# Replacements in a 94-residue minibinder against a Staphylococcus arylamine N-acetyltransferase

The target is an arylamine N-acetyltransferase family protein from Staphylococcus, possibly one domain of it: MDKFVNEQRGGLCYENNLVTNAYLKDRGFDTKLLSGYVKPPNKDWKEMDTHLTTLVTIDGKDYIADTGFGHFPSQPIPLDGTYVYDEDDIYRIIPAEDQDNAYYVQTIKNDGESTEWTDLLFFENVDRELGYFDARYDFTINHPKYAFKKMLMINKKTPEGHNTMSLNNVTVTTKDGKEKIPVTADNYRELLKAYFGLDVRIPKLENQKQEQ

The starting minibinder: SREERRLRREERRDLKRMARFLRRRGAISRRELRSVMRAIDREVEKVPPSDDTYSDVLIDALAGGDWGKIFGALDDFSEEYAGEFDFSLIYIPN

Every structure and every outcome here is a computer prediction; nothing has been measured in an assay.

1. Problem: The starting design is the first running best. A variant combines Asp56→Glu in helix 3 with Leu62→Val and Glu84→Asp, both in loops. Can small changes of size matter?
Solution: The modelled interaction gets much weaker, and the running best stays. In it, binder Asp56 hydrogen-bonds target Ser166 and Asn168, while Leu62 and Glu84 bond through their backbones to target Lys178 and Lys149. The variant settles into no reliable pose, so there are no new contacts to read, and the blame cannot be divided among the three.

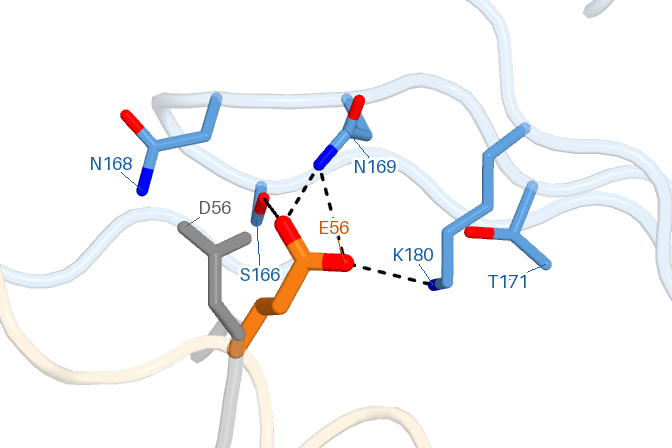
Asp56→Glu near target Ser166, Asn168 and Lys180, with the old side chain gray, the new one orange and the target's residues blue. The close-ups each come from a single predicted structure, whose polar contacts are dashed; the discussion ignores those that don't recur across predictions.

2. Problem: Next come Leu62→Pro in a loop, Asp75→Leu in helix 4 and Asp86→Asn in the binder's strand. Two negative charges disappear. What follows?
Solution: This variant is predicted to impair binding severely, and it is dropped. Before the change, Asp75 lies against target Arg9 and Gly10, and Asp86 forms a salt bridge with target Lys204. Afterwards the model offers no dependable pose. Losing acids beside basic target residues may be part of the cost, though the three replacements are never separated.

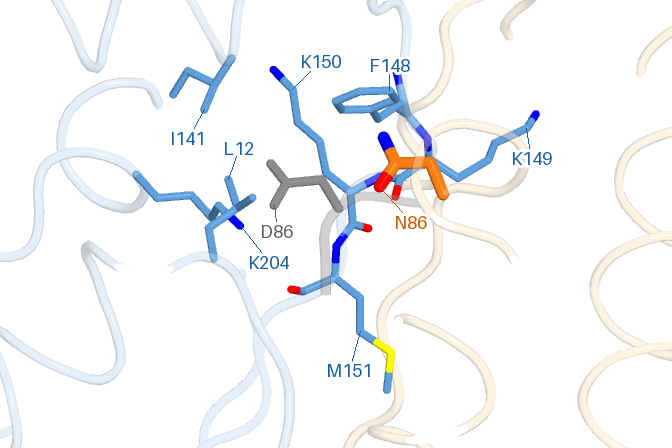
Asp86→Asn near target Lys149, Met151 and Lys204, with the variant laid onto the earlier design's pose.

3. Problem: Phe87→Met is made alone, in the strand. A rigid aromatic ring gives way to a flexible chain. Which does the target prefer?
Solution: The replacement is predicted to improve binding, so Met87 is carried forward in the new running best. Both side chains rest against target Met151. Elsewhere, binder Asp75 gains a salt bridge with target Arg9, while Ile59 loses a backbone hydrogen bond to Lys178. Perhaps the flexible methionine fits against Met151 more easily than the ring does.

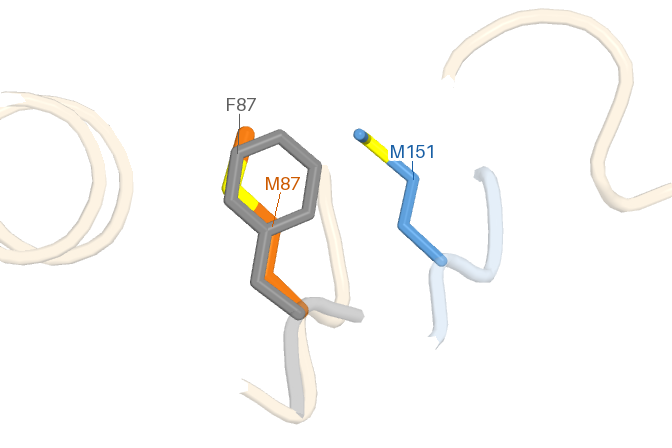
Phe87→Met beside target Met151, with the old binder laid onto the new pose.

4. Problem: Glu80→Arg in helix 4 joins Leu89→Ala and Ile90→Tyr in the strand. One strand side chain shrinks and its neighbor grows. Does the strand tolerate both?
Solution: The modelled interaction becomes far weaker, and the running best is unchanged. There, Glu80 has no steady target contact, Leu89 covers target Met153, and Ile90 sits against target Ile154 while its backbone pairs with Met153 and Asn155. No trustworthy pose emerges for the variant. Alanine may be too small to cover Met153, but the trial does not isolate it.

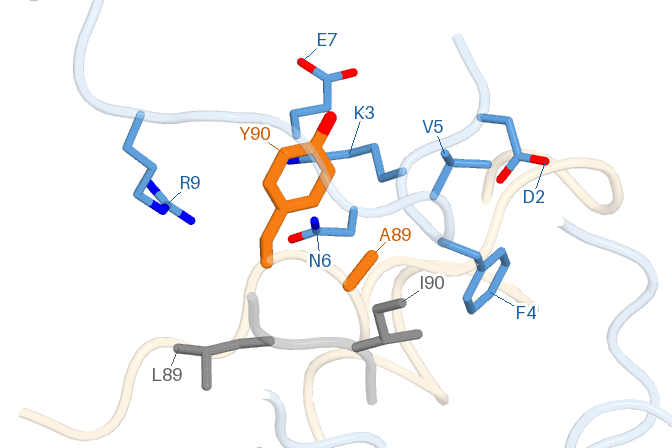
Leu89→Ala and Ile90→Tyr near target Phe4, Asn6 and Glu7, with the variant laid onto the earlier design's pose.

5. Problem: Two side chains are cut back to alanine: Glu10→Ala in helix 1 and Met87→Ala in the strand. How much were they contributing?
Solution: Binding is predicted to be impaired, and neither replacement is kept. Glu10 gives up its salt bridge with target Lys149, although neighboring Glu11 picks one up. Ala87 still touches target Met151, but with less surface to offer. That smaller contact may explain the loss, though the pair was tested only together.

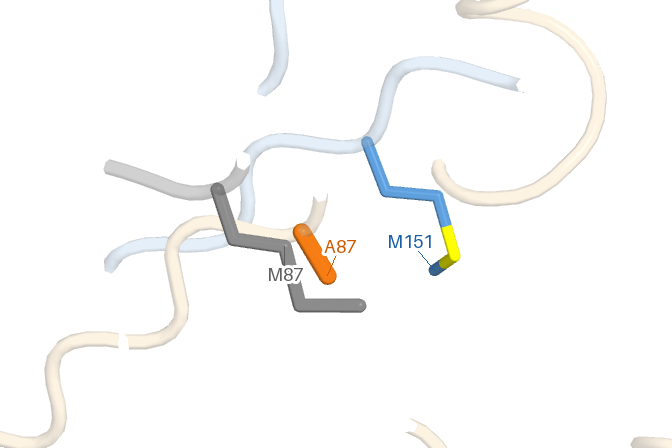
Met87→Ala beside target Met151.

6. Problem: Tyr54→Trp, in helix 3, is tried by itself. Is a larger aromatic ring an advantage?
Solution: No; the modelled interaction gets weaker, and Tyr54 stays. Tyrosine lies against target Lys149 and Met151, whereas tryptophan keeps only Met151. Next to it, binder Ser55 loses its hydrogen bond to the backbone of target Leu152. A plausible reading is that the bulkier ring does not fit this spot without disturbing its surroundings.

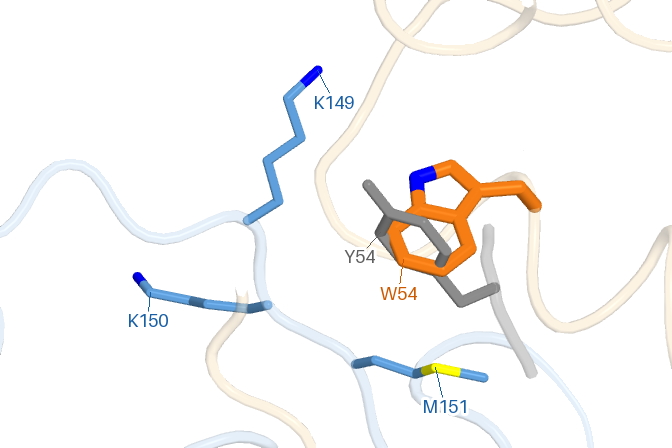
Tyr54→Trp near target Lys149, Lys150 and Met151.

7. Problem: Asp56→Asn, again in helix 3, now stands alone. The size hardly changes, but the charge goes. Is that enough to matter?
Solution: Predicted binding is impaired, and the running best keeps Asp56. The aspartate's hydrogen bonds to target Ser166 and Asn168 disappear, leaving Asn56 in only slight contact with Ser166. A polar side chain left without firm partners may be a burden here. Binder Glu10 also loses its salt bridge with target Lys149, which the replacement does not obviously explain.

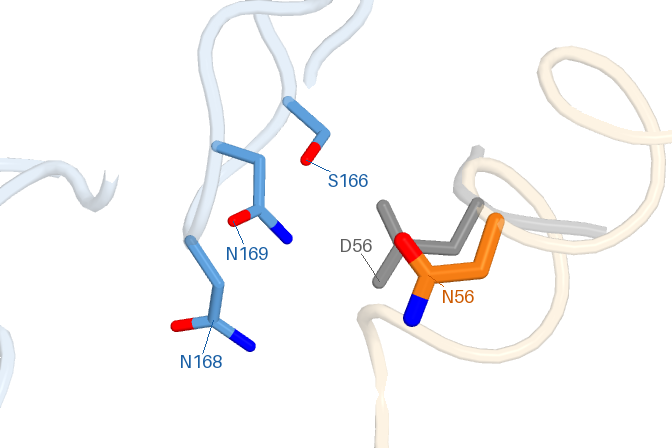
Asp56→Asn near target Ser166, Asn168 and Asn169.

8. Problem: Arg13→Ile in helix 1 is paired with Asp60→Asn in helix 3. Each removes a charge. Does the target notice?
Solution: The prediction is essentially level with the running best, so nothing is adopted. Residue 13 makes no steady target contact before or after. Asp60 bridges to target Lys178 and Lys180; Asn60 retains a hydrogen bond to Lys180. That remaining polar contact may soften the loss of charge.

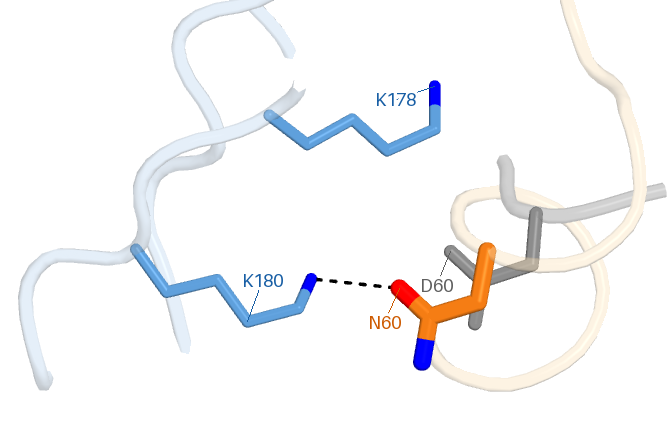
Asp60→Asn near target Lys178 and Lys180.

9. Problem: Leu58→Phe in helix 3 and Glu80→Ala in helix 4 accompany Ile90→His in the strand. What happens when a polar ring replaces isoleucine?
Solution: The modelled interaction is far weaker, and the variant is set aside. Phe58 presses on target Met153, where Leu58 made only light contact, and His90 keeps isoleucine's contacts with Met153, Ile154 and Asn155. Yet the whole pose shifts, and binder Asp75 loses its salt bridge with target Arg9. Histidine's polarity may suit Ile154 poorly, but the other two replacements could share the blame.

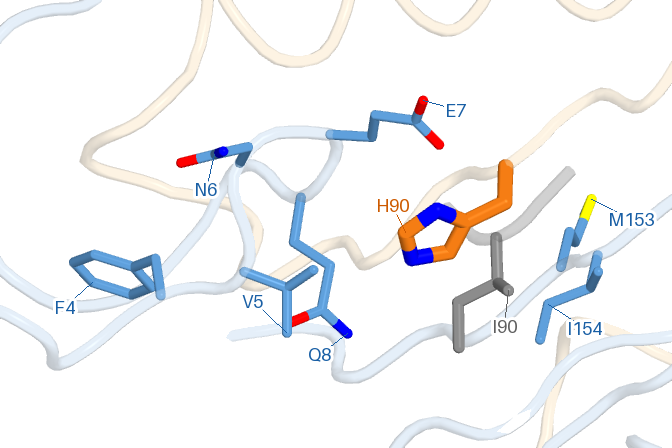
Ile90→His near target Phe4, Met153 and Ile154.

10. Problem: Leu58→Val in helix 3, Gly83→Trp in a loop and Ile90→Phe in the strand are combined. Two of these add bulk. Does more surface mean better binding?
Solution: Not in this prediction, which is weaker than the running best. Val58 reaches target Met153, Trp83 touches target Trp45 and Phe148, and Phe90 extends to target Phe4 and Leu152. In exchange, binder Tyr54 loses target Lys149 and Met151, and Asp56 loses its bond to Asn168. The added bulk may be displacing better-placed neighbors. The running best is unaltered.

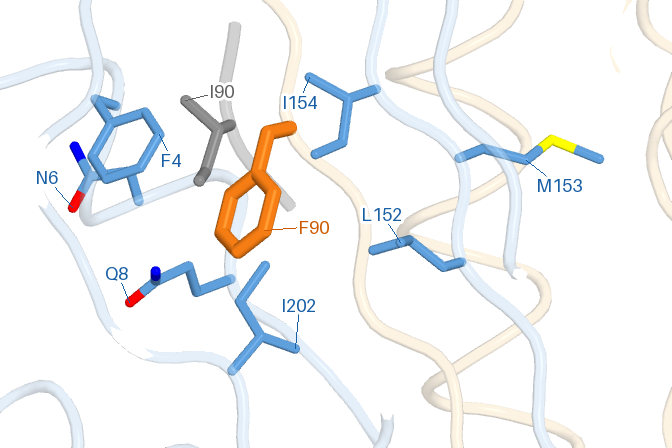
Ile90→Phe near target Phe4, Leu152 and Ile154.

11. Problem: Asp51→Glu lengthens a loop side chain by one carbon and keeps its charge. Does the extra reach help?
Solution: Predicted binding hardly moves, and Asp51 remains. Aspartate lightly contacts target Lys150; glutamate grazes Lys149 as well. The preserved negative charge beside these lysines probably accounts for the even result.

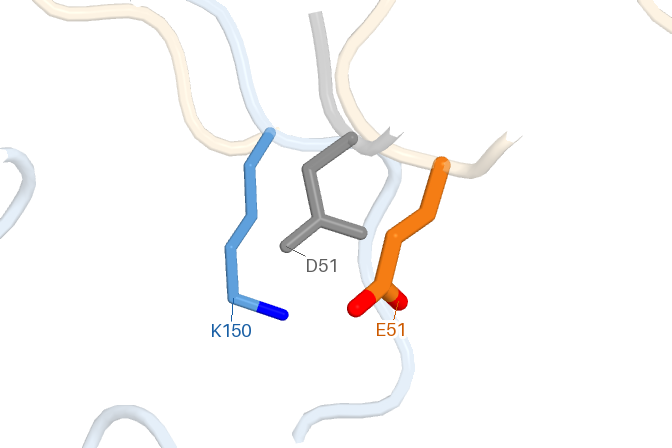
Asp51→Glu near target Lys150, with the old binder laid onto the new pose.

12. Problem: Glu10→Pro and Met18→Ile in helix 1 come with Ile59→Leu in helix 3. How does the interface respond to three changes on two helices?
Solution: The computed strength is about the same, and the running best stands. Residue 10 trades target Lys149 for Phe139, Ile18 stays on Met151, and Leu59 keeps Met153 and Thr164 but swaps Thr171 for Ser166. The pose shifts: binder Arg20 gains a salt bridge with target Asp98, while Asp75 loses the one with Arg9. Gains and losses may simply offset each other.

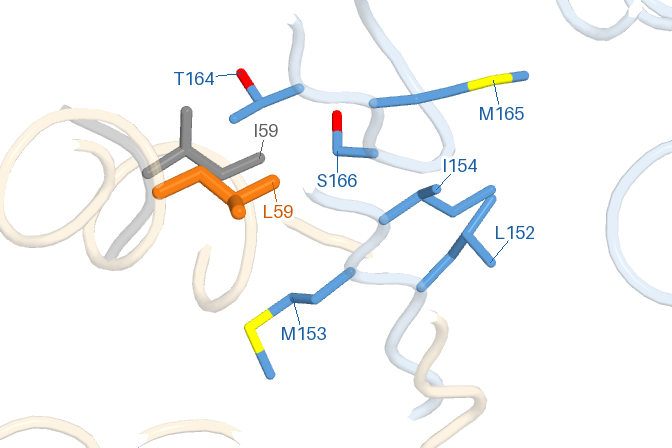
Ile59→Leu near target Met153, Thr164 and Ser166, with the old binder laid onto the new pose.

13. Problem: Asp51→Asn in a loop is joined by Phe71→Ala in helix 4. What becomes of the space the ring filled?
Solution: Binding is predicted to be badly impaired, and both replacements are discarded. Phe71 covers target Met153 and Asn155; Ala71 reaches nothing steadily. The pose moves, and binder Trp67 loses target His162. Asn51 still makes light contact with Lys149 and Lys150, so the missing aromatic bulk is the likelier cause, though not a proven one.

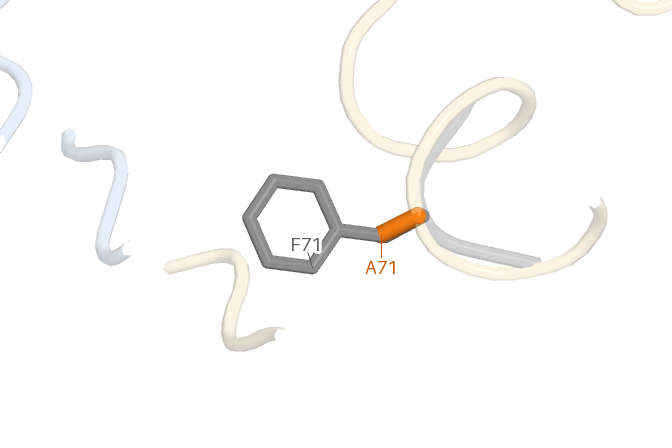
Phe71→Ala, with the old binder laid onto the new pose and no target residue close enough to be drawn.

14. Problem: Asp52→Lys and Phe85→Leu, both in loops, meet Met87→Phe, which restores the original strand residue. Can this set hold together?
Solution: The modelled interaction is far weaker, with no pose to rely on. In the running best, Asp52 hydrogen-bonds the backbones of target Leu152 and Leu167, Phe85 rests on target Lys149, and Met87 on Met151. A positive charge at 52 probably fits badly in a lysine-rich site, but the trial cannot rank the three. None is kept.

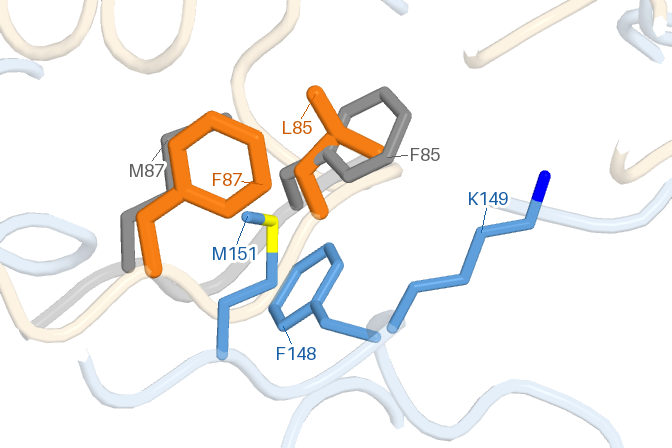
Phe85→Leu and Met87→Phe near target Phe148, Lys149 and Met151, with the variant laid onto the earlier design's pose.

15. Problem: Asp51→Lys in a loop and Met87→Lys in the strand bring in two positive charges. How does the target receive them?
Solution: Badly, by this prediction: binding is greatly impaired and the running best persists. Lys51 only grazes target Lys149, and Lys87 still lies against Met151. Binder Asp14, however, loses its salt bridge with Lys149, and Leu89 loses Met153. Added positive charge near the target's own lysines is a reasonable suspect.

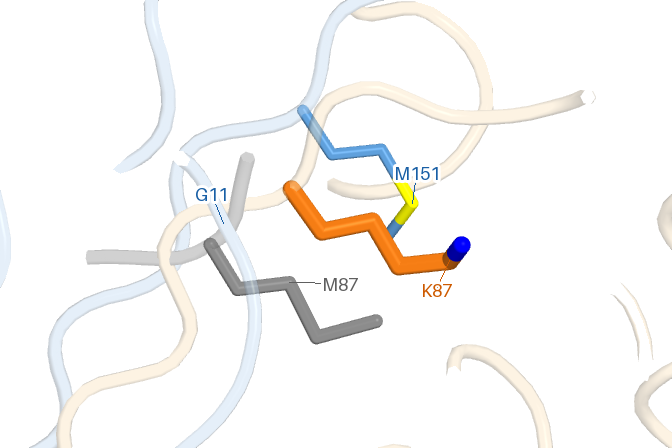
Met87→Lys near target Gly11 and Met151.

16. Problem: Asp56→Ala in helix 3 removes a polar side chain entirely, while Ile92→Leu reshapes a greasy one in the strand. What does the pair do?
Solution: It is predicted to improve binding, and both replacements enter the new running best. Ala56 makes no steady contact, but binder Asp52 now hydrogen-bonds target Ser166 and the backbone of Asn168. Leu92 keeps target Lys156 and Leu198 and adds Ile154 and Phe196. Asp52 may be making up for the lost aspartate; which replacement brings the gain remains open.

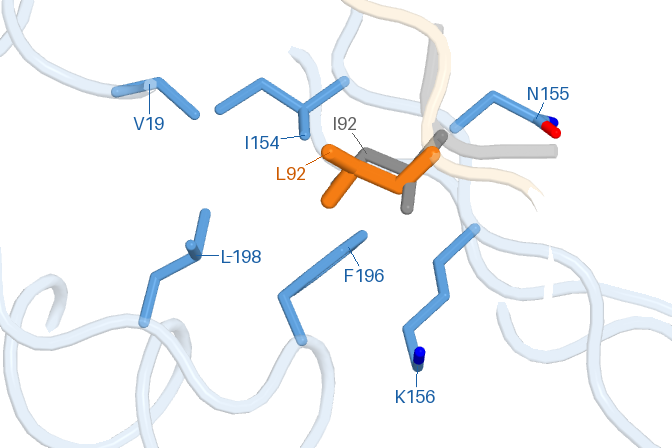
Ile92→Leu near target Ile154, Lys156, Phe196 and Leu198, with the old binder laid onto the new pose.

17. Problem: Phe71→Met in helix 4 is combined with Ser88→Met and Leu92→Ile in the strand, the last restoring the original residue. Can methionine stand in for the ring?
Solution: The modelled interaction gets far weaker, and the running best holds. Met71 keeps target Met153 but loses Asn155. Met88 gives up serine's hydrogen bond to Lys204 while gaining Leu152 and Ile202, and Ile92 loses Ile154. Binder Asp86 also loses target Tyr146. These contacts do not account for so large a drop.

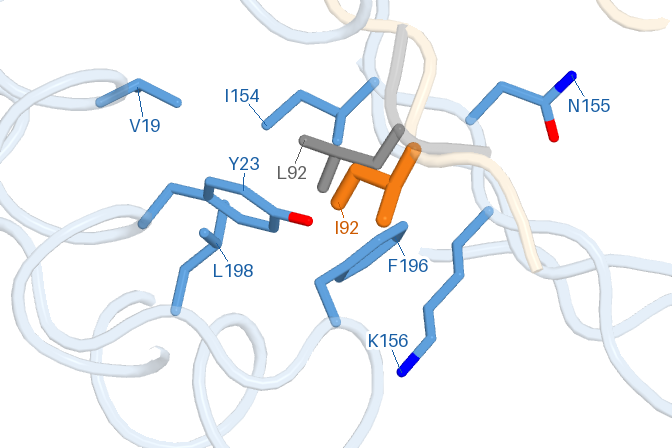
Leu92→Ile near target Ile154, Lys156, Phe196 and Leu198.

18. Problem: Ser88→Met and Leu92→Ile return, this time with Glu11→Gln in helix 1 and Phe71 left in place. Does the changed company alter the result?
Solution: It does: binding is predicted to improve, and all three replacements are carried forward. Gln11 hydrogen-bonds the backbone of target Phe148, where Glu11 had no steady contact. Met88 covers target Leu152 and Ile202, and its greasy chain may suit them better than serine. Glu10 loses its salt bridge with Lys149. Set beside the previous variant, this casts suspicion on Phe71→Met, unless Gln11 is what makes the difference.

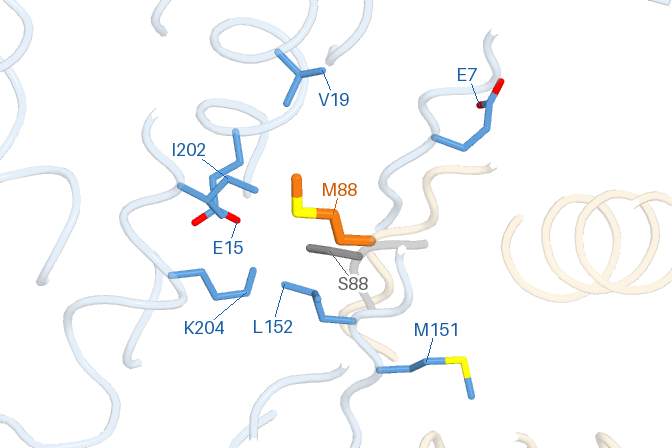
Ser88→Met near target Glu15, Leu152, Ile202 and Lys204.

This last variant is the overall best, predicted to bind far more strongly than the starting design. It differs from the start by Glu11→Gln, Asp56→Ala, Phe87→Met and Ser88→Met; residue 92 is isoleucine again.

The final sequence: SREERRLRREQRRDLKRMARFLRRRGAISRRELRSVMRAIDREVEKVPPSDDTYSAVLIDALAGGDWGKIFGALDDFSEEYAGEFDMMLIYIPN

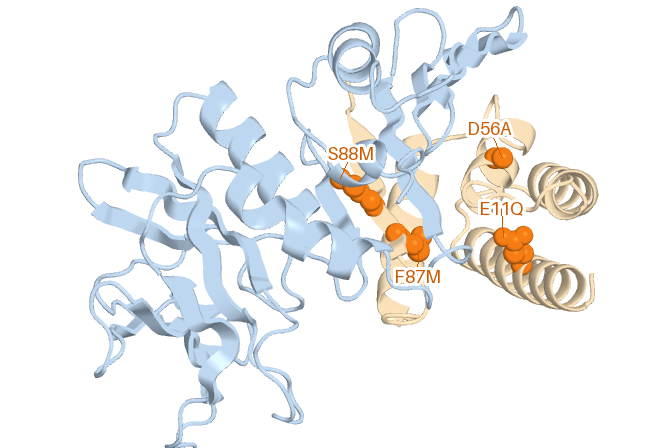
The whole final complex, with the target pale blue, the binder pale orange, and the side chains that differ from the start shown as orange spheres.

What this target wants from a binder

The predictions favor a binder strand, residues 86 to 92, that pairs backbone to backbone with the target and points mostly greasy side chains at it. Position 87 wants a flexible, uncharged chain: methionine beats phenylalanine in a direct comparison, and alanine and lysine do worse in combined variants. Position 88 accepts methionine over target Leu152 and Ile202. Isoleucine is the safest choice at 90, since tyrosine, histidine and phenylalanine all appear in weaker variants, though never alone. At 92, both leucine and isoleucine occur in improved designs, so neither is clearly preferred.

On the helices, Phe71 is worth keeping over target Met153 and Asn155: alanine and methionine both accompany large losses, again in company. Tyr54 is better than tryptophan in a test of its own. At 56, asparagine alone is worse than aspartate, while alanine is acceptable when Asp52 takes over the nearby polar contacts.

The target's lysines, especially Lys149, Lys150, Lys178 and Lys180, favor acidic or neutral polar partners. Asp14 and Asp60 form salt bridges in the final model, and Glu or Asp serves equally at 51. Added lysines at 51, 52 and 87 appear only in much weaker variants, so extra positive charge here is best avoided. So is bulk for its own sake: new contacts often come at the expense of old ones.